# Side-chain replacements in a minibinder against ribosome-binding factor A

Target, ribosome-binding factor A from unclassified Acidobacteriota (possibly a single domain): MGRTGMKKHDKTAHRIADQIRFLISMKLLRSVKDPRLGFITITHVELNADFRVATVYYTKLGDAGTREETAELLEELKGALRKEVGQHLSLRYVPELRFAYDEMLEMSYGQPSPEE

Starting 72-residue binder: HESKEEKIKRVKEGLKDESEEGRLFAKRIIAKAKEGSKKAIYLAKIELKYLKKRVDFKNPVILTLLEEILNQ

Computed backbone of the complex, before any changes:
Amino acid sequence: MGRTGMKKHDKTAHRIADQIRFLISMKLLRSVKDPRLGFITITHVELNADFRVATVYYTKLGDAGTREETAELLEELKGALRKEVGQHLSLRYVPELRFAYDEMLEMSYGQPSPEE
Amino acid sequence: HESKEEKIKRVKEGLKDESEEGRLFAKRIIAKAKEGSKKAIYLAKIELKYLKKRVDFKNPVILTLLEEILNQ
């Protein structure tokens, strides 16, 4: 007694977001062969409340390629990535994909540094 | 005792009998471990956490070796 719809929606959203992260990660691994772009890593996905928008957070490793070039590549692949999500998930609506560089991650692994 | 490179070789050999998903993600983790930066290791640890939840390895020693590689 006393369960909330918010708790149930959070579990569903989290599960779907993890599935989207996995599908996009696999598609990128199979499709992106450009060494200038380094390793594109999807760190997490956030779905909005109505599951119509998925914000895909990413980062890159290495010095090859700029963050701008990486963002442009993801925009070029957006349609194919969205199609991959729709083909492998049974969703009422296939969410629109938005890409955002994971700025908070850049701060997370830099702390704490045991330089002293 | 066993070096990081020796552990990597054992993982690669063990991956031959594993699923495509297991092979691809484990190889990405190894690549990040070889790159070796703080960022690469941080990302590899996150990816290993997801891999453990997603893929049932036939040989569970693979996951133990990946953890050891990332903590060296």
């Amino acid at each position: 007694m006393g369960r909330t719809g918010m708790k149930k929606h959070d579990k569903t959203a989290h599960r779907i977001a993890d599935q989207i992260r996995f599908l996009i990660s696999m598609k990128l691994l199979r499709s992106v062969k450009d060494p200038r772009l380094g390793f594109i890593t999807i760190t997490h996905v956030e779905l909005n409340a109505d599951f119509r928008v998925a914000t895909v957070y990413y980062t890159k490793l290495g010095d090859a390629g700029t963050r701008e070039e990486t963002a442009e590549l993801l925009e070029e692949l957006k349609g194919a990535l969205r199609k991959e999500v729709g083909q492998h998930l049974s969703l009422r609506y296939v969410p629109e994909l938005r890409f955002a560089y994971d700025e908070m991650l850049e701060m997370s692994y830099g702390q704490p540094s045991p330089e002293e | 005792h066993e070096s990081k490179e020796e552990k990597i070789k054992r993982v690669k050999e063990g991956l031959k009998d594993e699923s495509e998903e297991g092979r691809l993600f484990a190889k990405r983790i190894i690549a990040k471990a070889k790159e070796g930066s703080k960022k690469a290791i941080y990302l590899a640890k996150i990816e290993l956490k997801y891999l453990k939840k997603r893929v049932d390895f036939k040989n569970p020693v693979i996951l133990t070796l990946l953890e050891e590689i990332l903590n060296q």

The target site combined a helical patch around Phe22, Met26 and Leu29, strands bearing Thr41, Thr59 and Leu61, and a further helical stretch around Leu105 and Tyr109. The binder met it with helices 2 and 3. All structures and binding outcomes were computational predictions, and none was measured experimentally. Each variant was compared with the working design, the best obtained up to that point.

## p.Glu47His

Glu47, in binder helix 3, lay against target Thr41. The histidine variant ranked far worse. It could not be docked reliably, leaving open whether the lost charge or the added ring was responsible.

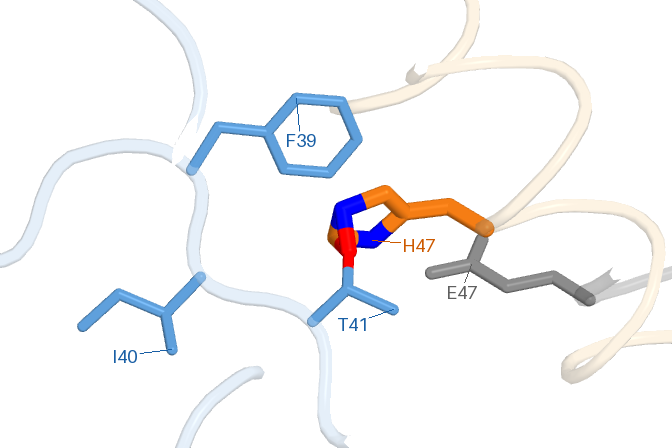
Binder p.Glu47His near target Phe39, Ile40 and Thr41, with the old side chain gray, the new one orange and target residues blue. Throughout, dashed lines are the polar contacts of just the one model drawn; the text goes by what most predictions agree on, which may be fewer bonds.

## p.Leu24Asp

In helix 2, binder Leu24 rested on target Met26. Aspartate brought a predicted loss, and the binder's position became uncertain. A short, charged side chain was probably a poor partner for the nonpolar methionine.

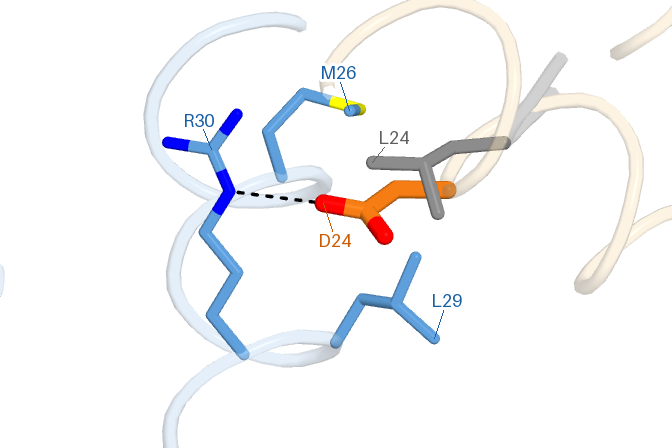
Binder p.Leu24Asp beside target Met26, Leu29 and Arg30.

## p.Leu24Tyr

The same leucine, with its contact to target Met26, was next replaced by tyrosine. This variant ranked worse. The ring made no consistent contact with the target. Together with the aspartate result, this suggested that the position needed leucine's shape as well as its nonpolar character.

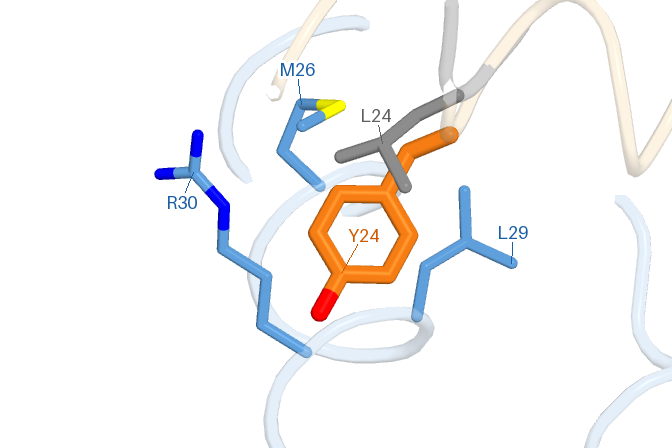
Binder p.Leu24Tyr beside target Met26, Leu29 and Arg30.

## p.Lys38Leu

Binder Lys38, in helix 3, only grazed target Tyr109. Leucine left the ranking essentially unchanged and was not retained. Its contact was equally marginal, as expected at the interface rim, although binder Arg28 gained a hydrogen bond to target Thr41.

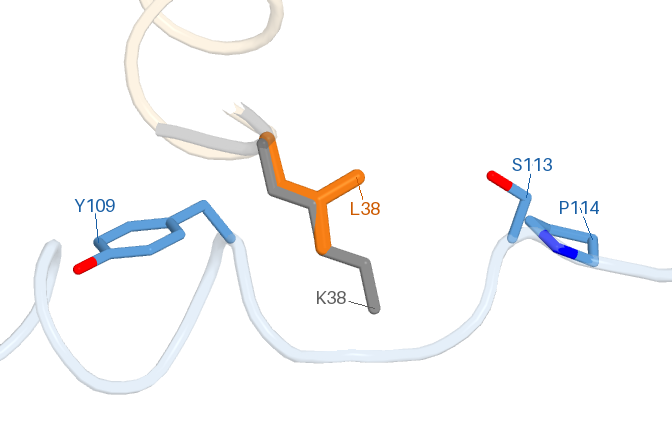
Binder p.Lys38Leu with target Tyr109, Ser113 and Pro114.

## p.Lys39Arg

Binder Lys39, also in helix 3, lay against target Thr59, Leu61 and Tyr109. It formed hydrogen bonds to Thr59, Tyr101 and the Lys60 backbone, and a salt bridge with Glu106. Arginine caused a large predicted loss, with no dependable binding mode. Positive charge alone was apparently insufficient: the broad guanidinium group may not have fitted where lysine's compact amine did.

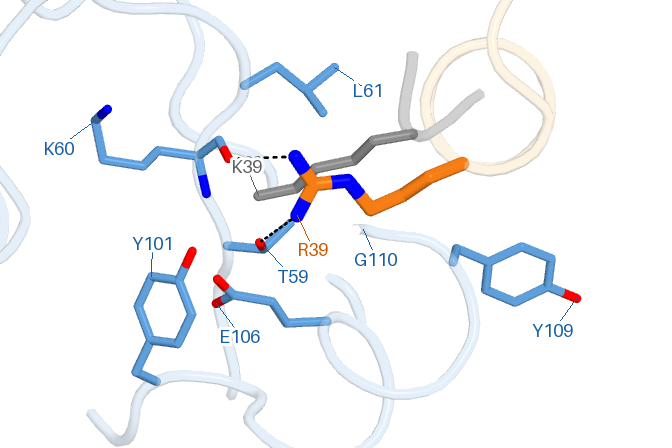
Binder p.Lys39Arg among target Thr59, Lys60, Leu61, Tyr101, Glu106 and Tyr109.

## p.Lys39Glu in the starting design

Glutamate reversed the charge of the same lysine, which bridged to target Glu106 and donated hydrogen bonds around Thr59. By the model, the variant was less likely to bind. Glu39 touched target Leu61 and hydrogen-bonded to Tyr109, but lysine's polar network was gone, presumably because a carboxylate cannot act as the donor. New links from binder Glu47 to target Thr41 and binder Arg54 to target Asp18 did not compensate.

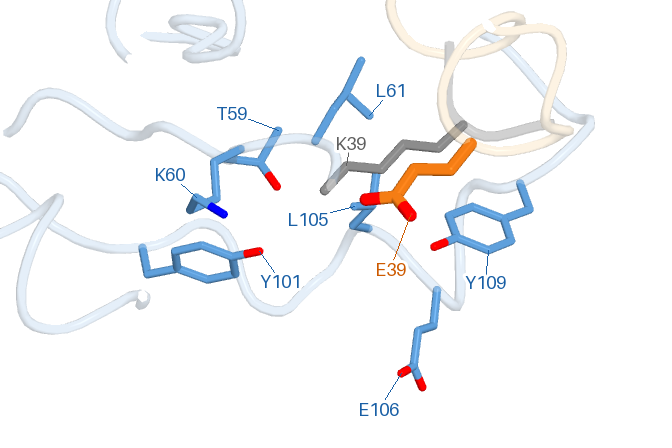
Binder p.Lys39Glu among target Thr59, Lys60, Leu61, Tyr101, Glu106 and Tyr109.

## p.Tyr50Leu

Farther along helix 3, binder Tyr50 leaned on target Arg21. Leucine produced a large predicted gain and was carried forward. Leu50 touched both Arg21 and Phe22. Binder Glu21 gained a salt bridge with target Arg30, and binder Ile46 reached target Arg21 and Thr43, while binder Lys39 lost its hydrogen bond to target Tyr101. The smaller side chain may have let both helices settle more favorably on the target.

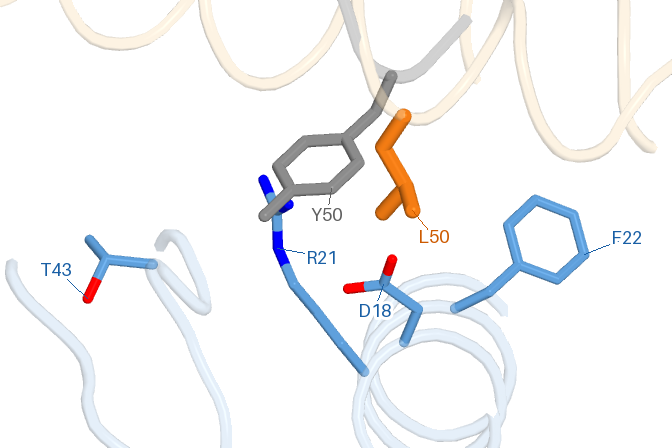
Binder p.Tyr50Leu with target Asp18, Arg21, Phe22 and Thr43.

## p.Arg28Ala

Binder Arg28, in helix 2, contacted target Leu29 and Phe39 and hydrogen-bonded to the backbone of Gly38 and Ile40. The alanine variant ranked better and became the working design. Ala28 scarcely reached Leu29, but binder Leu24 now packed against that residue, and binder Glu20 against target Arg30. Removing a long, charged side chain perhaps improved its neighbors' fit enough to outweigh the lost hydrogen bonds.

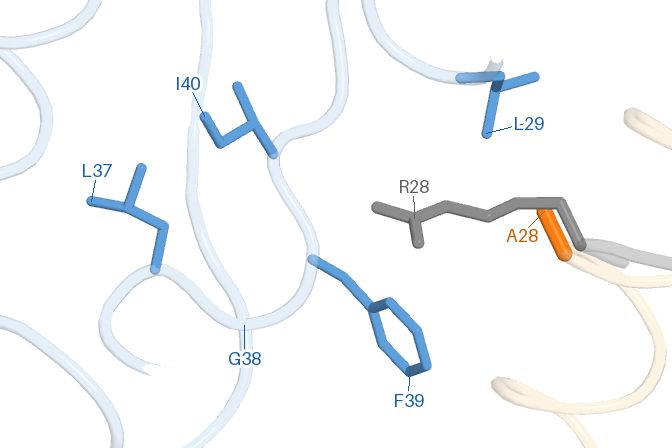
Binder p.Arg28Ala near target Leu29, Gly38, Phe39 and Ile40.

## p.Ile46Trp

Ile46, in binder helix 3, touched target Thr43 and hydrogen-bonded through its backbone to target Arg21. A predicted loss followed its replacement by tryptophan. Trp46 kept only the Thr43 contact, and the bulky indole may have hindered close approach of the helix.

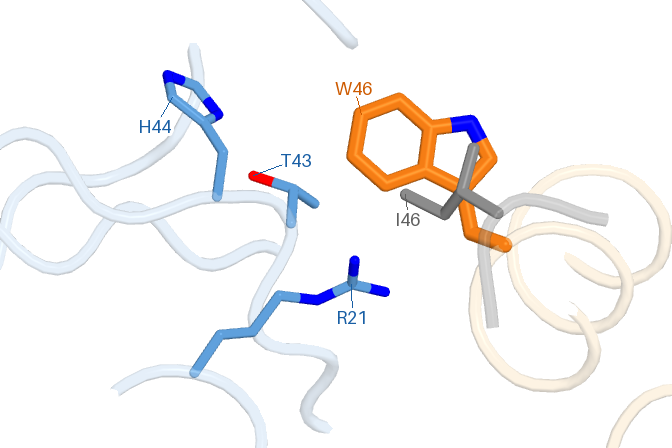
Binder p.Ile46Trp near target Arg21, Thr43 and His44.

## p.Lys39Glu in the p.Arg28Ala/p.Tyr50Leu background

Binder Lys39 now hydrogen-bonded to target Thr59 and the Lys60 backbone and lay against Leu61, Leu105 and Tyr109. With glutamate, the design ranked far worse. Only the Tyr109 contact remained at this position, although binder Ala28 and Glu35 gained packing on target Leu29 and Phe39, respectively. The acidic side chain again seemed unable to stand in for the amine.

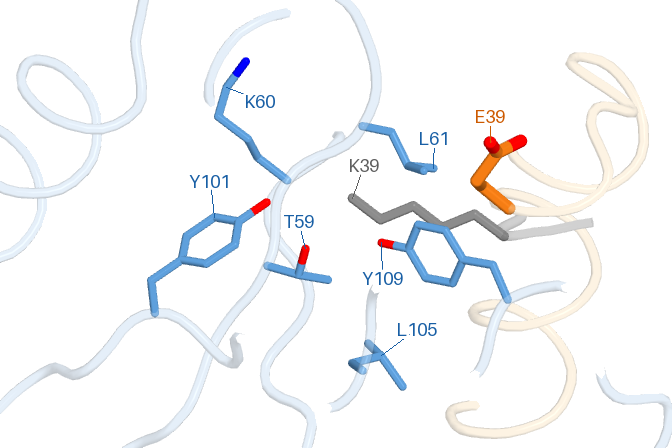
Binder p.Lys39Glu with target Thr59, Lys60, Leu61, Leu105 and Tyr109.

## p.Glu47Lys

Binder Glu47, still against target Thr41, was replaced by lysine. The model judged this variant much less likely to bind. Lys47 merely brushed target Ser25 and Thr41, and binder Ala31 lost contact with target Phe39. The histidine and lysine results together suggested a preference for an acidic side chain, although glutamate's modest contact did not explain such large effects.

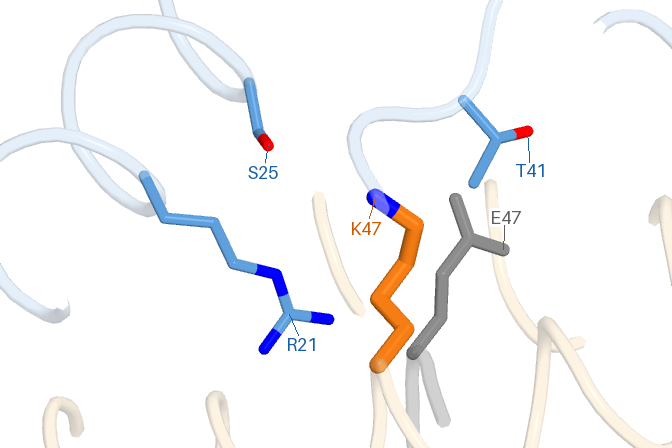
Binder p.Glu47Lys with target Arg21, Ser25 and Thr41.

## p.Ile46Gln

Glutamine replaced binder Ile46, which contacted target Arg21 and Thr43. There was no appreciable predicted change, and isoleucine was kept. Gln46 made only a faint contact with Arg21. Isoleucine's interactions thus appeared dispensable, making bulk the likelier cause of the loss with tryptophan.

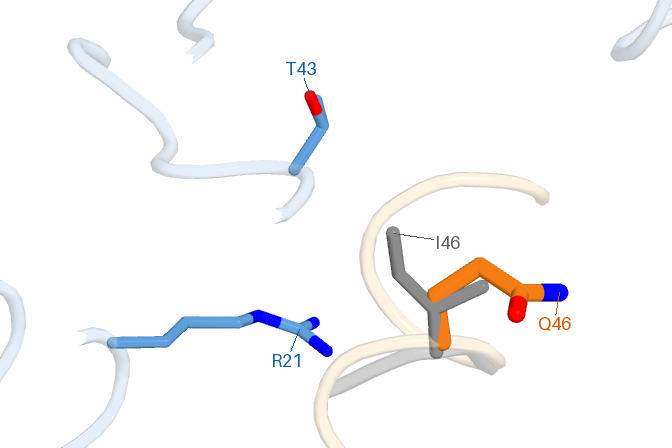
Binder p.Ile46Gln near target Arg21 and Thr43.

## p.Leu50Tyr

Binder Leu50, seated against target Arg21 and Phe22, was returned to tyrosine. The reversion ranked worse. Tyr50 touched both residues, so reaching Phe22 could not alone explain leucine's advantage. Binder Glu35 gained contact with target Phe39, but binder Glu21 and Lys53 lost their salt bridges to target Arg30 and Asp18, and binder Val55 left Phe22. The larger ring probably disturbed the surrounding fit.

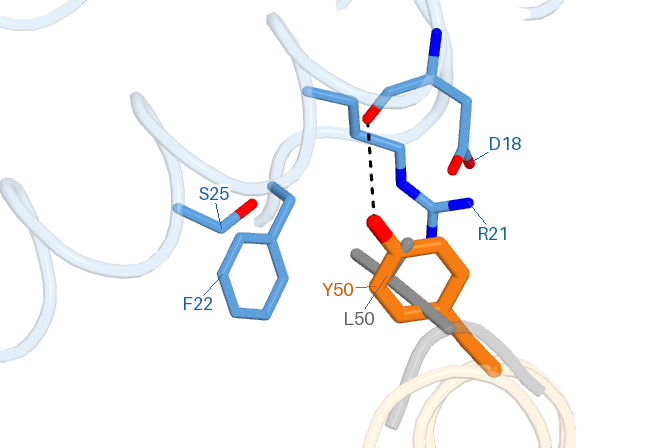
Binder p.Leu50Tyr with target Asp18, Arg21, Phe22 and Ser25.

## p.Lys38Tyr

Tyrosine was placed at binder position 38, where lysine skimmed target Tyr109. The variant ranked about level with the working design and was not adopted. Tyr38 packed against Tyr109, while binder Glu20 lost its packing on target Arg30. As with leucine, side-chain identity seemed to matter little at this edge.

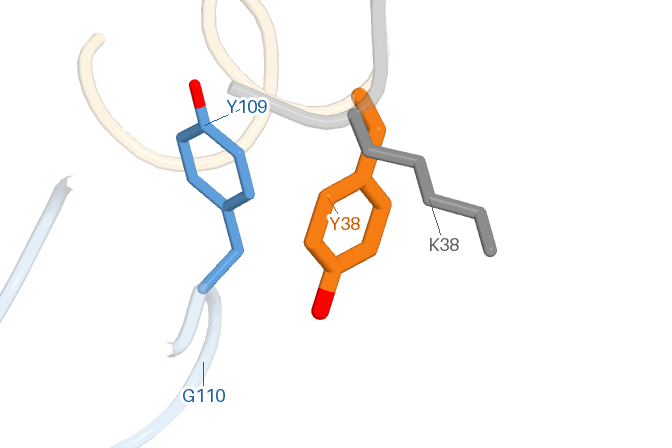
Binder p.Lys38Tyr beside target Tyr109 and Gly110.

## p.Glu21Val

Binder Glu21, in helix 2, lay across target Phe22 and Met26 and formed a salt bridge with Arg30. Valine resulted in a predicted loss. It preserved both nonpolar contacts, and binder Leu24 gained one with target Arg30, so the missing salt bridge was the most plausible cause. Valine's low helix propensity may also have contributed.

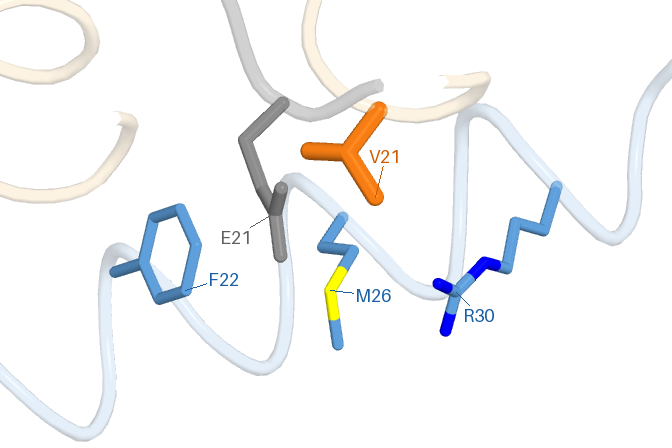
Binder p.Glu21Val with target Phe22, Met26 and Arg30.

## p.Lys39Tyr

Binder Lys39, hydrogen-bonded to target Thr59 and the Lys60 backbone beside Leu61, Leu105 and Tyr109, was replaced by tyrosine. The variant ranked far worse. The binder adopted a different orientation, with Tyr39 against target Leu29 and Phe39 and hydrogen-bonded to the Ile40 backbone. Like arginine and glutamate, tyrosine apparently could not supply the slender chain and terminal amine that suited the original site.

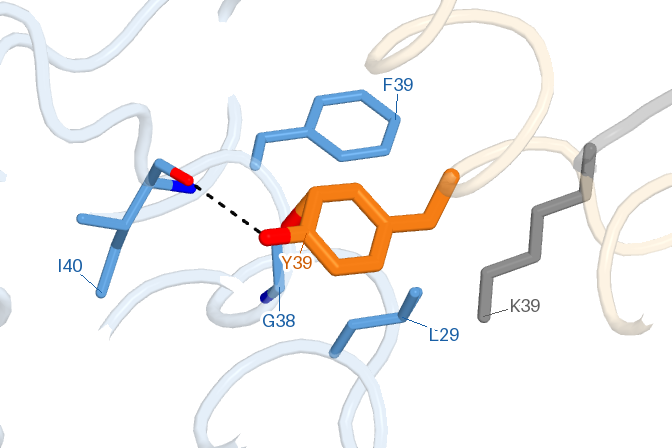
Binder p.Lys39Tyr with target Leu29, Gly38, Phe39 and Ile40, the two binder models superimposed.

## p.Lys32Glu

Lys32, in binder helix 2, lay along target Thr41 and Leu61. Glutamate made binding much less likely, by the model, and no reliable complex emerged. The shorter, acidic side chain may have covered Leu61 less well or been unsuited to nearby backbone carbonyls, but the uncertain structure could not settle this.

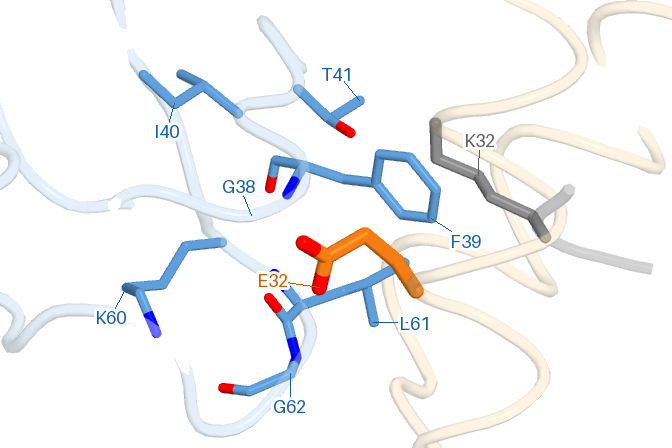
Binder p.Lys32Glu near target Phe39, Ile40, Thr41, Lys60 and Leu61, with the variant overlaid on the working design.

## p.Arg54Phe

Binder Arg54, near the end of helix 3, contacted target Gln19 and Phe22. Phenylalanine gave a predicted gain and was retained. Phe54 kept both contacts and added packing against target Asp18. An aromatic ring probably covered the nonpolar surface of Phe22 better than the flexible, charged arginine.

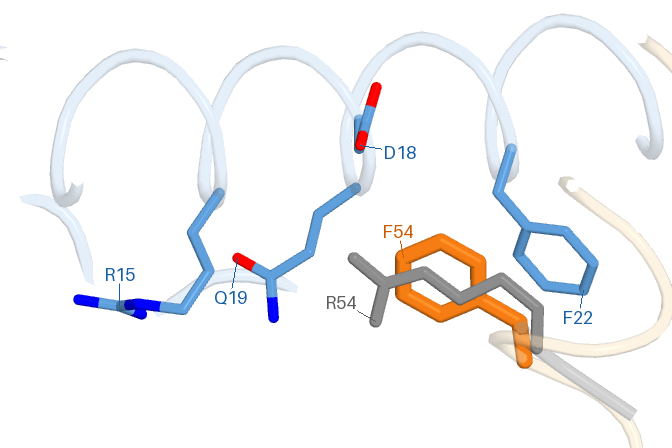
Binder p.Arg54Phe with target Arg15, Asp18, Gln19 and Phe22.

## p.Phe54Tyr

Tyrosine added a hydroxyl to binder Phe54, which rested on target Asp18, Gln19 and Phe22. The ranking hardly moved, and phenylalanine stayed. Tyr54 preserved the packing and hydrogen-bonded to Asp18 and the Gln19 backbone, while binder Leu24 gained contact with target Arg30. The shared ring seemed to provide the benefit, with the new hydrogen bonds perhaps only replacing bonds to water.

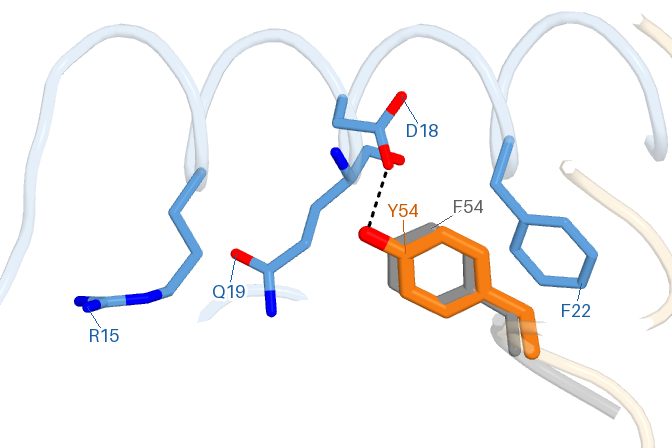
Binder p.Phe54Tyr with target Arg15, Asp18, Gln19 and Phe22.

## The p.Arg28Ala/p.Tyr50Leu/p.Arg54Phe design

The best design overall combined these three replacements. It ranked far better than the starting binder, and its interface was modeled with confidence.

Final binder: HESKEEKIKRVKEGLKDESEEGRLFAKAIIAKAKEGSKKAIYLAKIELKLLKKFVDFKNPVILTLLEEILNQ

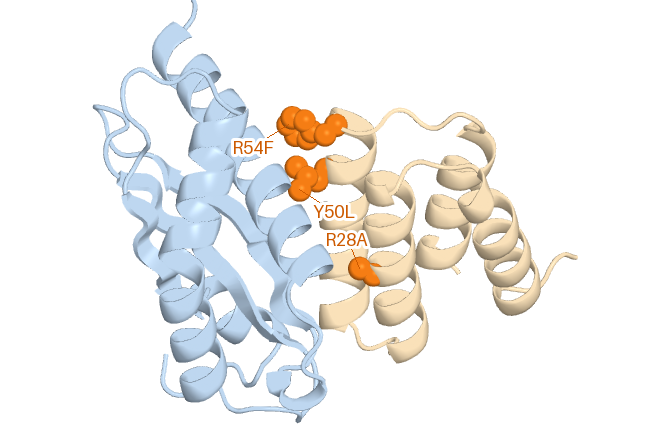
The final complex, with the target pale blue, the binder pale orange and side chains that differ from the start as orange spheres.

## What the predictions favored

At the target's helical patch around Phe22, Met26 and Leu29, the predictions favored well-fitted nonpolar side chains on the binder: leucine at 24 and 50 and an aromatic ring at 54. Binder Phe25 also spanned this patch but was never varied. Glutamate was preferred at binder position 21, where it paired with target Arg30, and alanine was preferred to arginine at 28.

On the target's strands, the predictions favored lysine at binder position 39, donating hydrogen bonds to Thr59 and the Lys60 backbone, along with lysine at 32 and glutamate at 47 beside Thr41. Binder Ala40, Tyr42 and Leu43, all unvaried, completed the packing around target Leu61 and Leu105. Binder position 38 tolerated leucine and tyrosine, and position 46 tolerated glutamine.

The models argued against charge reversal at binder positions 32, 39 and 47, arginine at 39, histidine at 47, aspartate at 24 and valine at 21. They also disfavored the large aromatic side chains tried at 24, 39, 46 and 50. Overall, they favored side chains that let both helices sit well on the target, and extra hydrogen bonds alone did not ensure a predicted gain.